Interviewer: What is the target?

Designer: It is 6-carboxy-5,6,7,8-tetrahydropterin synthase from a Deltaproteobacteria bacterium. The binder, a nanobody, sits against a helix and the neighbouring loop and strand. All the structures and outcomes here are computed predictions, not measurements.

Interviewer: The target sequence is: MPVSNEQGGKKVVKGWGVRVCLEFSAAHHIRGYDGDCSRPHGHNFKLEVEATVPTLNKIGIALDFKDLKKMTKALIDRFDHQDLNTVAPFTDINPTAETLAQYFFEELERQVAANTATANMTLKRISVWENERSAATYGQV

The starting nanobody, numbered sequentially rather than by an antibody scheme, is: QVQLVESGGGLVQAGGSLRLSCAASGSISGANFLGWYRQAPGKQRELVAAIFGDGGTMYADSVKGRFTLSRDNAKNTVYLQMNSLKPEDTAVYYCNVKIRGPYWGQGTQVTVSS

The two are predicted to dock like this:
């Protein structure tokens, strides 16, 4: 049986946060932009996935990181070593850090909900880093 | 804090229908996930049906065409219409709503006799 929601008084729900980072290399350009980003160029993109889990299992683990990594890698494999502008949905949408973050969040959310190992996890946010200093984030900000 | 109360479970003969309701104490219009899970004895909890923040839906393969998920934002209620019920649909059904984090109800028992 599931645990009832906590009653009264509490302002902050505590739980465990988990984070995984994966990288992929891809080229892109931003259609209609006036500047250097309108020309094809490459990045080693970093995808940072953050989730929360309310409980630990019997051995004190919130989530086996390999499950989240495996789901995330399956998503990014379509784009690794590709020109993003040639891979759906970015054939029609500019492949910006922002649109990538939204795309990965929405796709991963479906996989998390459907996988029994991750069903109690809430996907918090995805950050897409184009370089060491610049990232866009989608989800809880 | 959002409270969730499931209702509509019970005993029904195979081929029958039930409508589950999940009433929320607060607004669900801003939810980024509304769904139902079920857990049969000795099995892991599984996703049955969901509406995501982008408006997309998902149904387990075993229930496609038989179950319909809907929402009424004015009543802050999520519904699961279950038609053509089978004994293998027997489980405790749990409502899940995620606004900032997951909120779960206590569950409602559905039993389908052969």
């Amino acid at each position: 049986m599931p645990v009832s929601n906590e009653q009264g008084g509490k302002k902050v729900v505590k739980g465990w946060g988990v984070r995984v980072c994966l990288e992929f290399s891809a080229a892109h350009h931003i259609r209609g932009y006036d500047g250097d980003c309108s020309r094809p160029h490459g990045h080693n993109f970093k995808l940072e996935v953050e989730a929360t889990v309310p409980t630990l299992n019997k051995i004190g683990i919130a989530l086996d990181f390999k499950d989240l990594k495996k789901m995330t890698k399956a998503l990014i494999d379509r784009f690794d070593h590709q020109d993003l502008n040639t891979v759906a949905p970015f054939t029609d949408i500019n492949p910006t850090a922002e649109t990538l973050a939204q795309y990965f969040f929405e796709e991963l959310e479906r996989q998390v909900a459907a996988n029994t190992a991750t069903a109690n996890m809430t996907l918090k946010r995805i950050s897409v880093w184009e370089n060491e200093r610049s990232a866009a984030t989608y989800g809880q900000v | 804090q959002v409270q969730l109360v499931e209702s509509g479970g019970g005993l029904v003969q195979a081929g029958g229908s039930l409508r589950l309701s999940c009433a929320a104490s607060g607004s669900i219009s801003g939810a980024n996930f509304l769904g139902w899970y079920r857990q049969a004895p000795g099995k892991q909890r599984e996703l049955v049906a969901a509406i995501f923040g982008d408006g997309g839906t998902m149904y387990a393969d075993s229930v496609k065409g038989r179950f319909t998920l809907s929402r009424d934002n004015a009543k802050n209620t999520v519904y699961l219409q279950m038609n053509s019920l089978k004994p293998e649909d027997t489980a405790v059904y749990y409502c899940n709503v995620k606004i900032r984090g997951p909120y779960w109800g206590q569950g409602t028992q559905v039993t389908v006799s052969s």

In its CDR2, Phe52 rests on the target's Glu109, Arg110 and Ala113. Does Phe52 to Pro hurt or help?

Designer: It is predicted to hurt, leaving no reliable pose. Proline probably cannot cover the helix as the aromatic ring does.

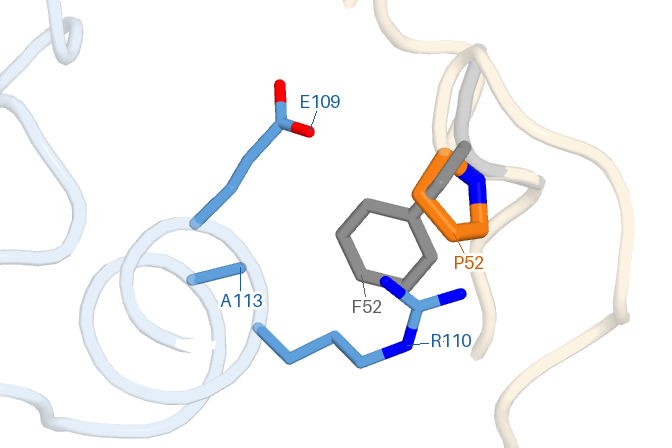
Phe52 to Pro, overlaid on the earlier pose near Glu109, Arg110 and Ala113, with the old side chain gray, the new one orange and target residues blue. Dashes in these pictures mark polar contacts in a single prediction; the text goes by what most predictions agree on, which may be fewer bonds.

Interviewer: Take Phe52 to Asp, Gly56 to Ser and Tyr103 to Ala together. Gly56 grazes the target's Arg110, and Tyr103 has no steady contact. Does this variant attach better?

Designer: No, less well in the prediction, with no settled placement. Losing the ring may matter, but the substitutions cannot be separated.

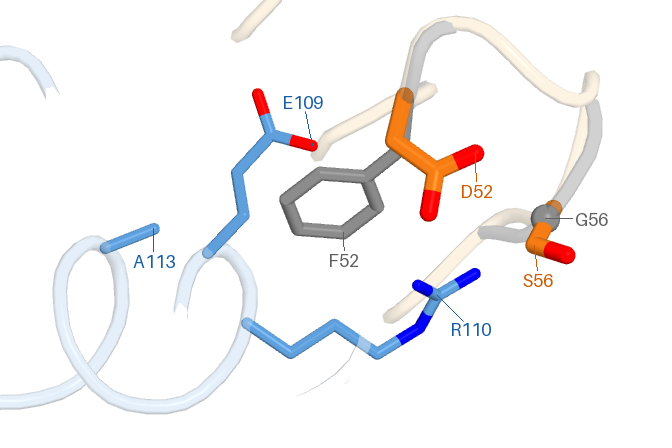
Phe52 to Asp and Gly56 to Ser, overlaid on the earlier pose near Glu109, Arg110 and Ala113.

Interviewer: The binder's Met58 lies against the target's Arg110. What would you expect from Met58 to Lys?

Designer: Weaker binding, likely. The pose becomes uncertain, perhaps because lysine brings a positive charge up to the arginine.

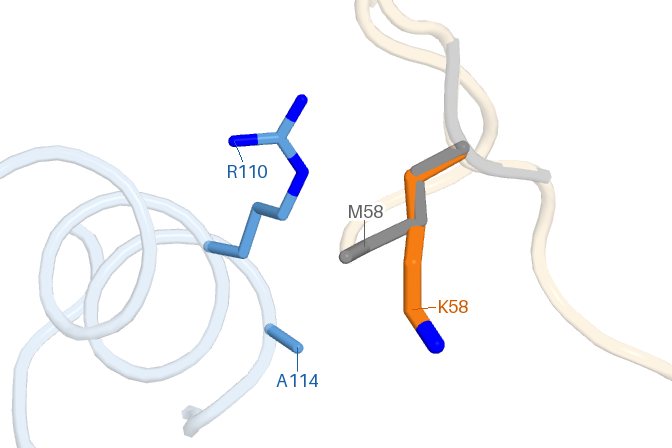
Met58 to Lys, overlaid on the earlier pose near Arg110 and Ala114.

Interviewer: Now Gly56 to Leu and Met58 to Leu, both at the target's Arg110, plus Gly101 to Asp, where CDR3 brushes the target's Thr122. Help or harm?

Designer: Predicted harm. No dependable pose emerges, and no single substitution can be blamed.

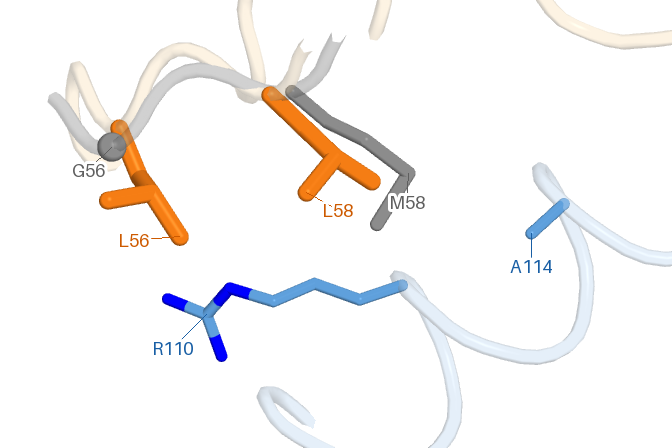
Met58 to Leu and Gly56 to Leu, with Arg110 and Ala114.

Interviewer: Phe33 in CDR1 leans on the target's Ala113. Does Phe33 to Trp improve attachment?

Designer: No, it is modelled as attaching less well, without a clear pose. The larger ring may crowd the helix.

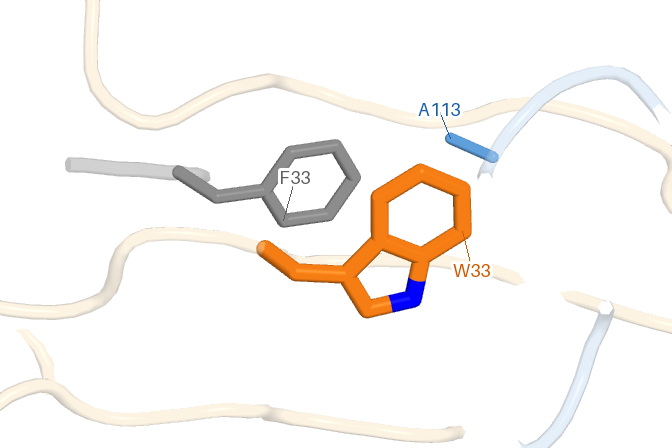
Phe33 to Trp, with Ala113.

Interviewer: What about Phe52 to Val on the helix, with Arg100 to Ser and Gly101 to Ser, which only skim the target's Gln140 and Thr122 respectively?

Designer: Expect weaker binding. The nanobody finds no convincing position. Valine may cover too little helix, though the serines could also contribute.

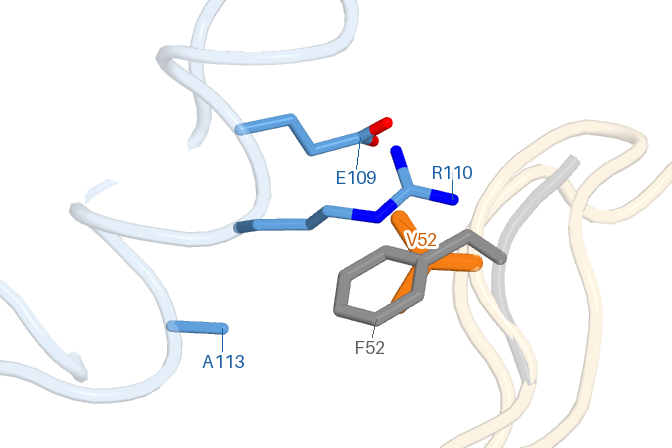
Phe52 to Val, overlaid on the earlier pose near Glu109, Arg110 and Ala113.

Interviewer: Does Phe52 to Trp, keeping a ring against that helix, hurt or help?

Designer: The prediction is that it hurts, again with no reliable pose. Aromatic character alone seems insufficient, so size and shape probably matter.

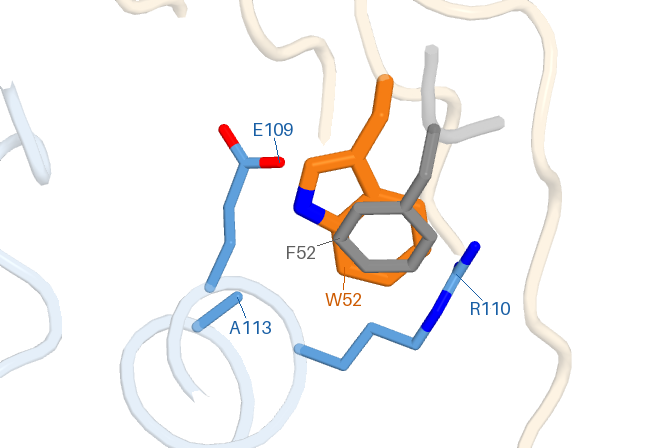
Phe52 to Trp, with Glu109, Arg110 and Ala113.

Interviewer: Does Met58 to Asn, at the contact with the target's Arg110, attach better?

Designer: No, computed binding is weaker and the placement unresolved. A short, neutral amide may be a poor partner for the long arginine.

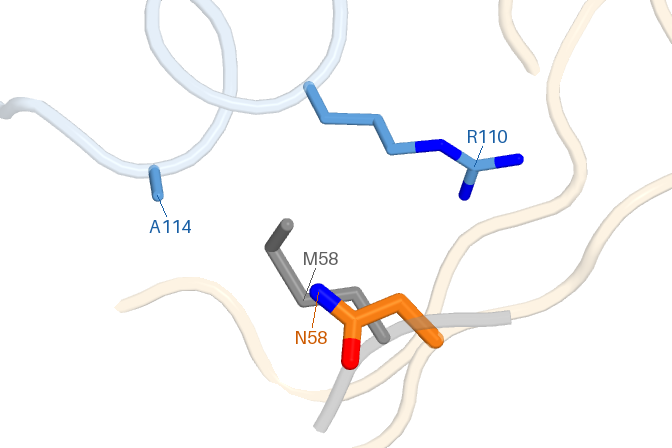
Met58 to Asn, with Arg110 and Ala114.

Interviewer: The binder's Asn32 just reaches the target's Glu109. What do you expect from Asn32 to Gly?

Designer: Roughly unchanged binding is expected. The pose shifts, but glycine keeps a marginal contact with Glu109, suggesting the side chain adds little here. The starting design remains the baseline.

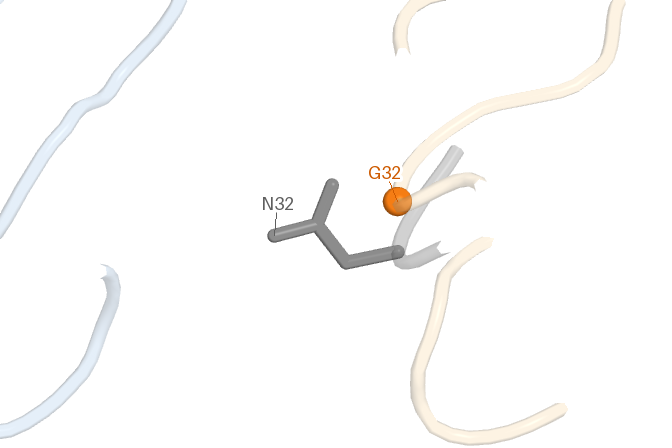
Asn32 to Gly, with no target residue close enough to be drawn.

Interviewer: Consider Phe33 to Tyr, Asp54 to Gln and Arg100 to Ser. Phe33 meets the target's Ala113 and Arg100 grazes its Gln140, while Asp54 forms a salt bridge with its Arg110, close to the like-charged Glu106. Help or harm?

Designer: Harm, by prediction, and the pose is unreliable. Glutamine cannot keep the salt bridge, which is one possible cause among these substitutions.

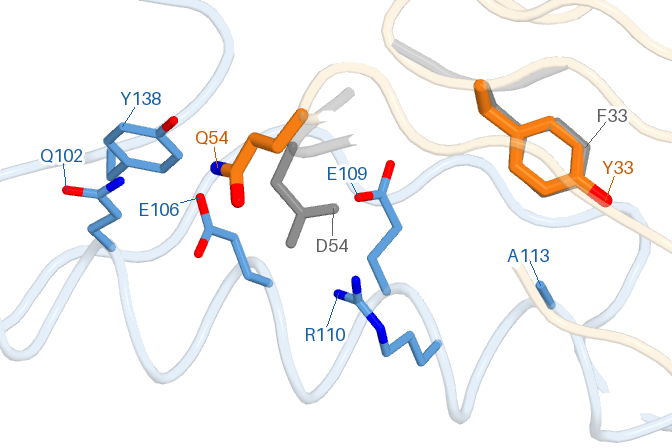
Asp54 to Gln and Phe33 to Tyr, overlaid on the earlier pose near Glu106, Glu109, Arg110 and Ala113.

Interviewer: Is attachment better with Met58 to Ala, beside the target's Arg110?

Designer: No, it is predicted to be poorer, with no settled pose. Alanine probably falls short of the arginine.

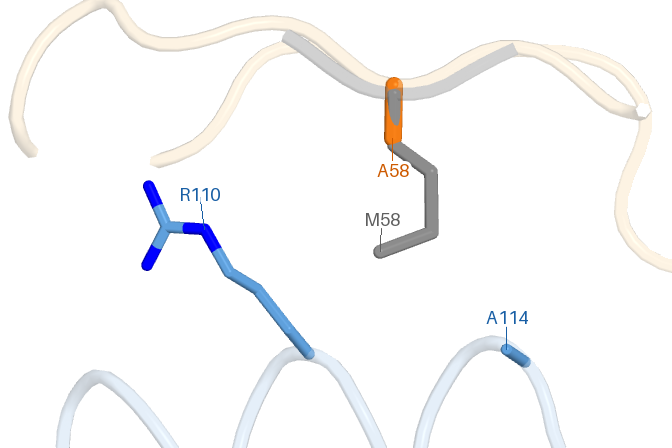
Met58 to Ala, overlaid on the earlier pose near Arg110 and Ala114.

Interviewer: Gly101 has only that faint contact with the target's Thr122. What would Gly101 to Leu do?

Designer: Expect much stronger binding. Leucine settles against the target's Val13, Thr52 and Pro54, while the binder's Lys98 and Pro102 gain packing against the target's Met121. It appears to fill a largely nonpolar patch that glycine leaves bare. This variant becomes the baseline.

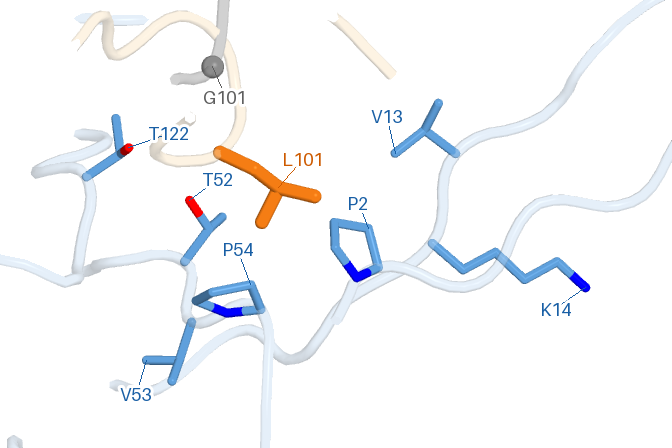
Gly101 to Leu, with target residues including Val13, Thr52, Val53, Pro54 and Thr122.

Interviewer: The binder's Tyr103 now brushes the target's Val13. Does Tyr103 to Asn hurt or help?

Designer: Neither, in the prediction. Asparagine makes no lasting contact, though Leu101 picks up the target's Val53. The position seems peripheral, and the baseline keeps tyrosine.

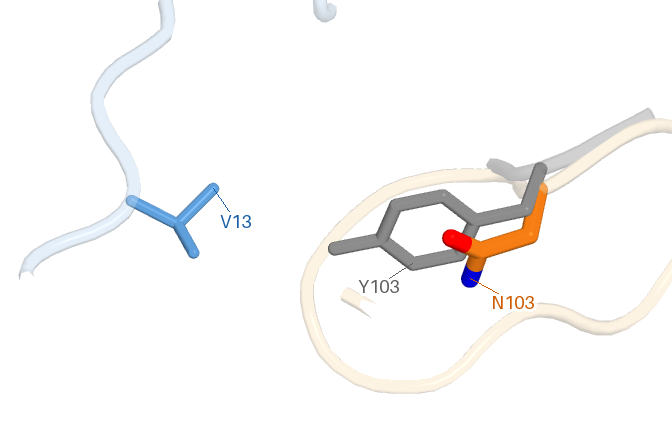
Tyr103 to Asn, with Val13.

Interviewer: Gly53 in CDR2 hardly meets the target's Glu109. Does Gly53 to Ser attach better?

Designer: Yes, it is modelled as attaching better. Serine hydrogen-bonds to Glu109 through both backbone and side chain. A small hydroxyl donor suits a carboxylate, which likely explains the gain. Ser53 joins the baseline.

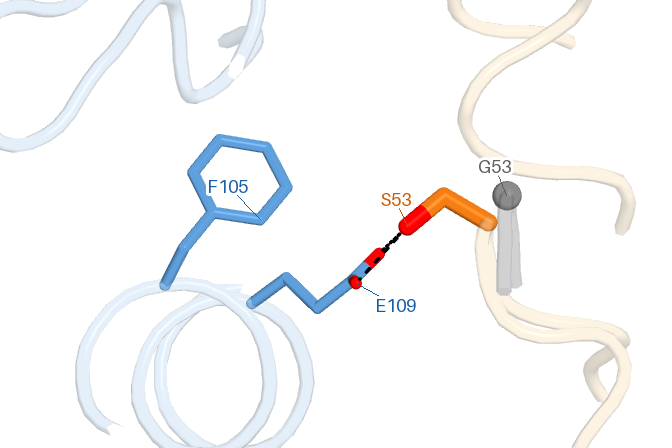
Gly53 to Ser, with Phe105 and Glu109.

Interviewer: Take Phe52 to Leu on the helix, Tyr103 to Ser by the target's Val13, and Lys98 to Val. Lys98 hydrogen-bonds to the backbone of the target's Ala119 and Met121, and lies against Met121 and Thr122. Your expectation?

Designer: Much weaker binding, probably, with no trustworthy pose. Valine cannot replace lysine's side-chain hydrogen bonding, and the ring at 52 is gone. Either or both could matter, while position 103 has already tolerated a change.

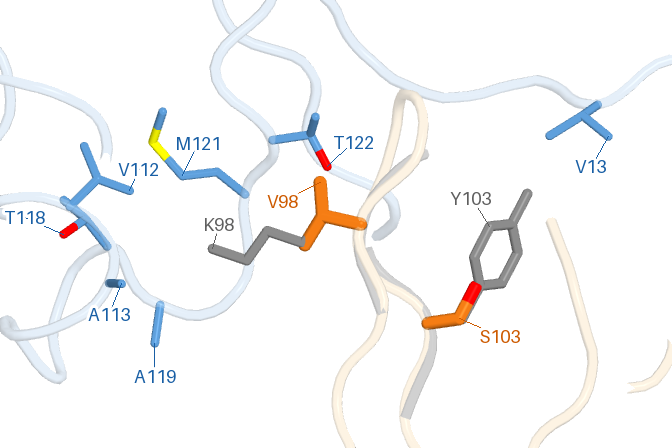
Lys98 to Val and Tyr103 to Ser, overlaid on the earlier pose near Val13, Ala119, Met121 and Thr122.

Interviewer: Now Phe33 to Leu at the target's Ala113, Met58 to Glu at its Arg110, and Arg100 to Glu, where the binder's backbone hydrogen-bonds to the target's Thr52. Do they hurt or help?

Designer: They are predicted to help, and all enter the baseline. Glu58 still lies against Arg110 and adds a salt bridge. Glu100 keeps the backbone bond and rests on the target's Val13, while Leu33 only skims Ala113.

Elsewhere, the binder's Asn32 and Ile99 gain hydrogen bonds to the target's Leu123 and Thr122 respectively, and Gln44 gains contact with its Thr116. The binder's Asp54 is no longer close to the like-charged Glu109, though Lys98 and Trp104 lose some packing. Length plus negative charge at 58 could explain why glutamate fits where lysine, asparagine and alanine do not, but its contribution is not isolated.

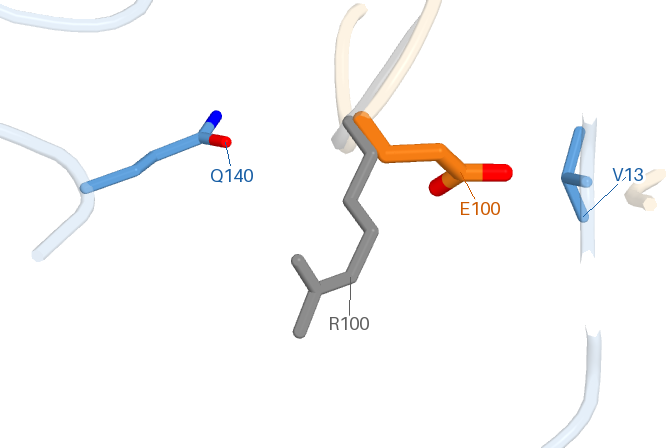
Arg100 to Glu, with Val13 and Gln140.

Interviewer: The binder's Pro102 nestles against the target's Pro54, Asn120 and Met121. Does Pro102 to Leu attach better?

Designer: No, computed binding is far weaker. Leucine keeps only Asn120. Ile99 loses its backbone bond to the target's Thr122, and Leu101 loses the target's Thr52 and Val53. Proline's rigidity probably holds CDR3 in shape for its neighbours, so it stays.

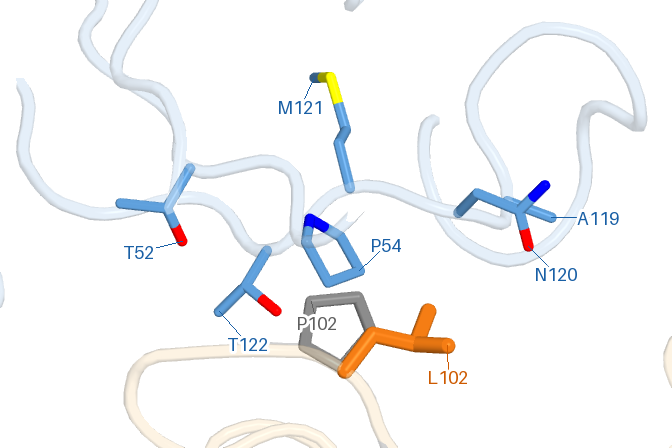
Pro102 to Leu, with target residues including Thr52, Pro54, Asn120, Met121 and Thr122.

Interviewer: Which design is best overall?

Designer: The one combining Phe33 to Leu, Gly53 to Ser, Met58 to Glu, Arg100 to Glu and Gly101 to Leu. Its predicted binding is far better than the start's, and its interface is confidently modelled.

Its sequence is: QVQLVESGGGLVQAGGSLRLSCAASGSISGANLLGWYRQAPGKQRELVAAIFSDGGTEYADSVKGRFTLSRDNAKNTVYLQMNSLKPEDTAVYYCNVKIELPYWGQGTQVTVSS

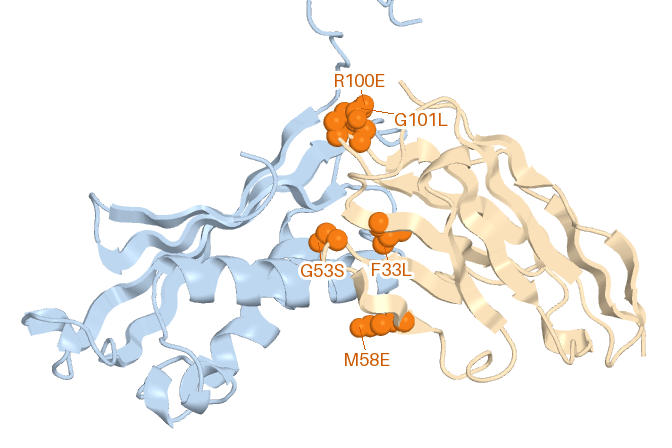
The final complex, with the target pale blue, the binder pale orange and side chains that differ from the start as orange spheres.

Interviewer: So what does this target want from a binder?

Designer: At the target's helix, the predictions favor phenylalanine at binder position 52, a small hydrogen-bond donor at 53 facing Glu109, and acidic residues at 54 and 58 around Arg110, though the acids are never tested alone. The framework's Tyr37, Leu47 and Trp104 add support but are never varied.

In CDR3, they favor a nonpolar leucine at 101 against the target's Val13, Thr52, Val53 and Pro54, a rigid proline at 102, and probably lysine at 98 to reach the target's backbone. Position 103 looks tolerant. They argue against replacing Phe52 or Pro102, enlarging the side chain at 33, or putting a short or positive residue at 58.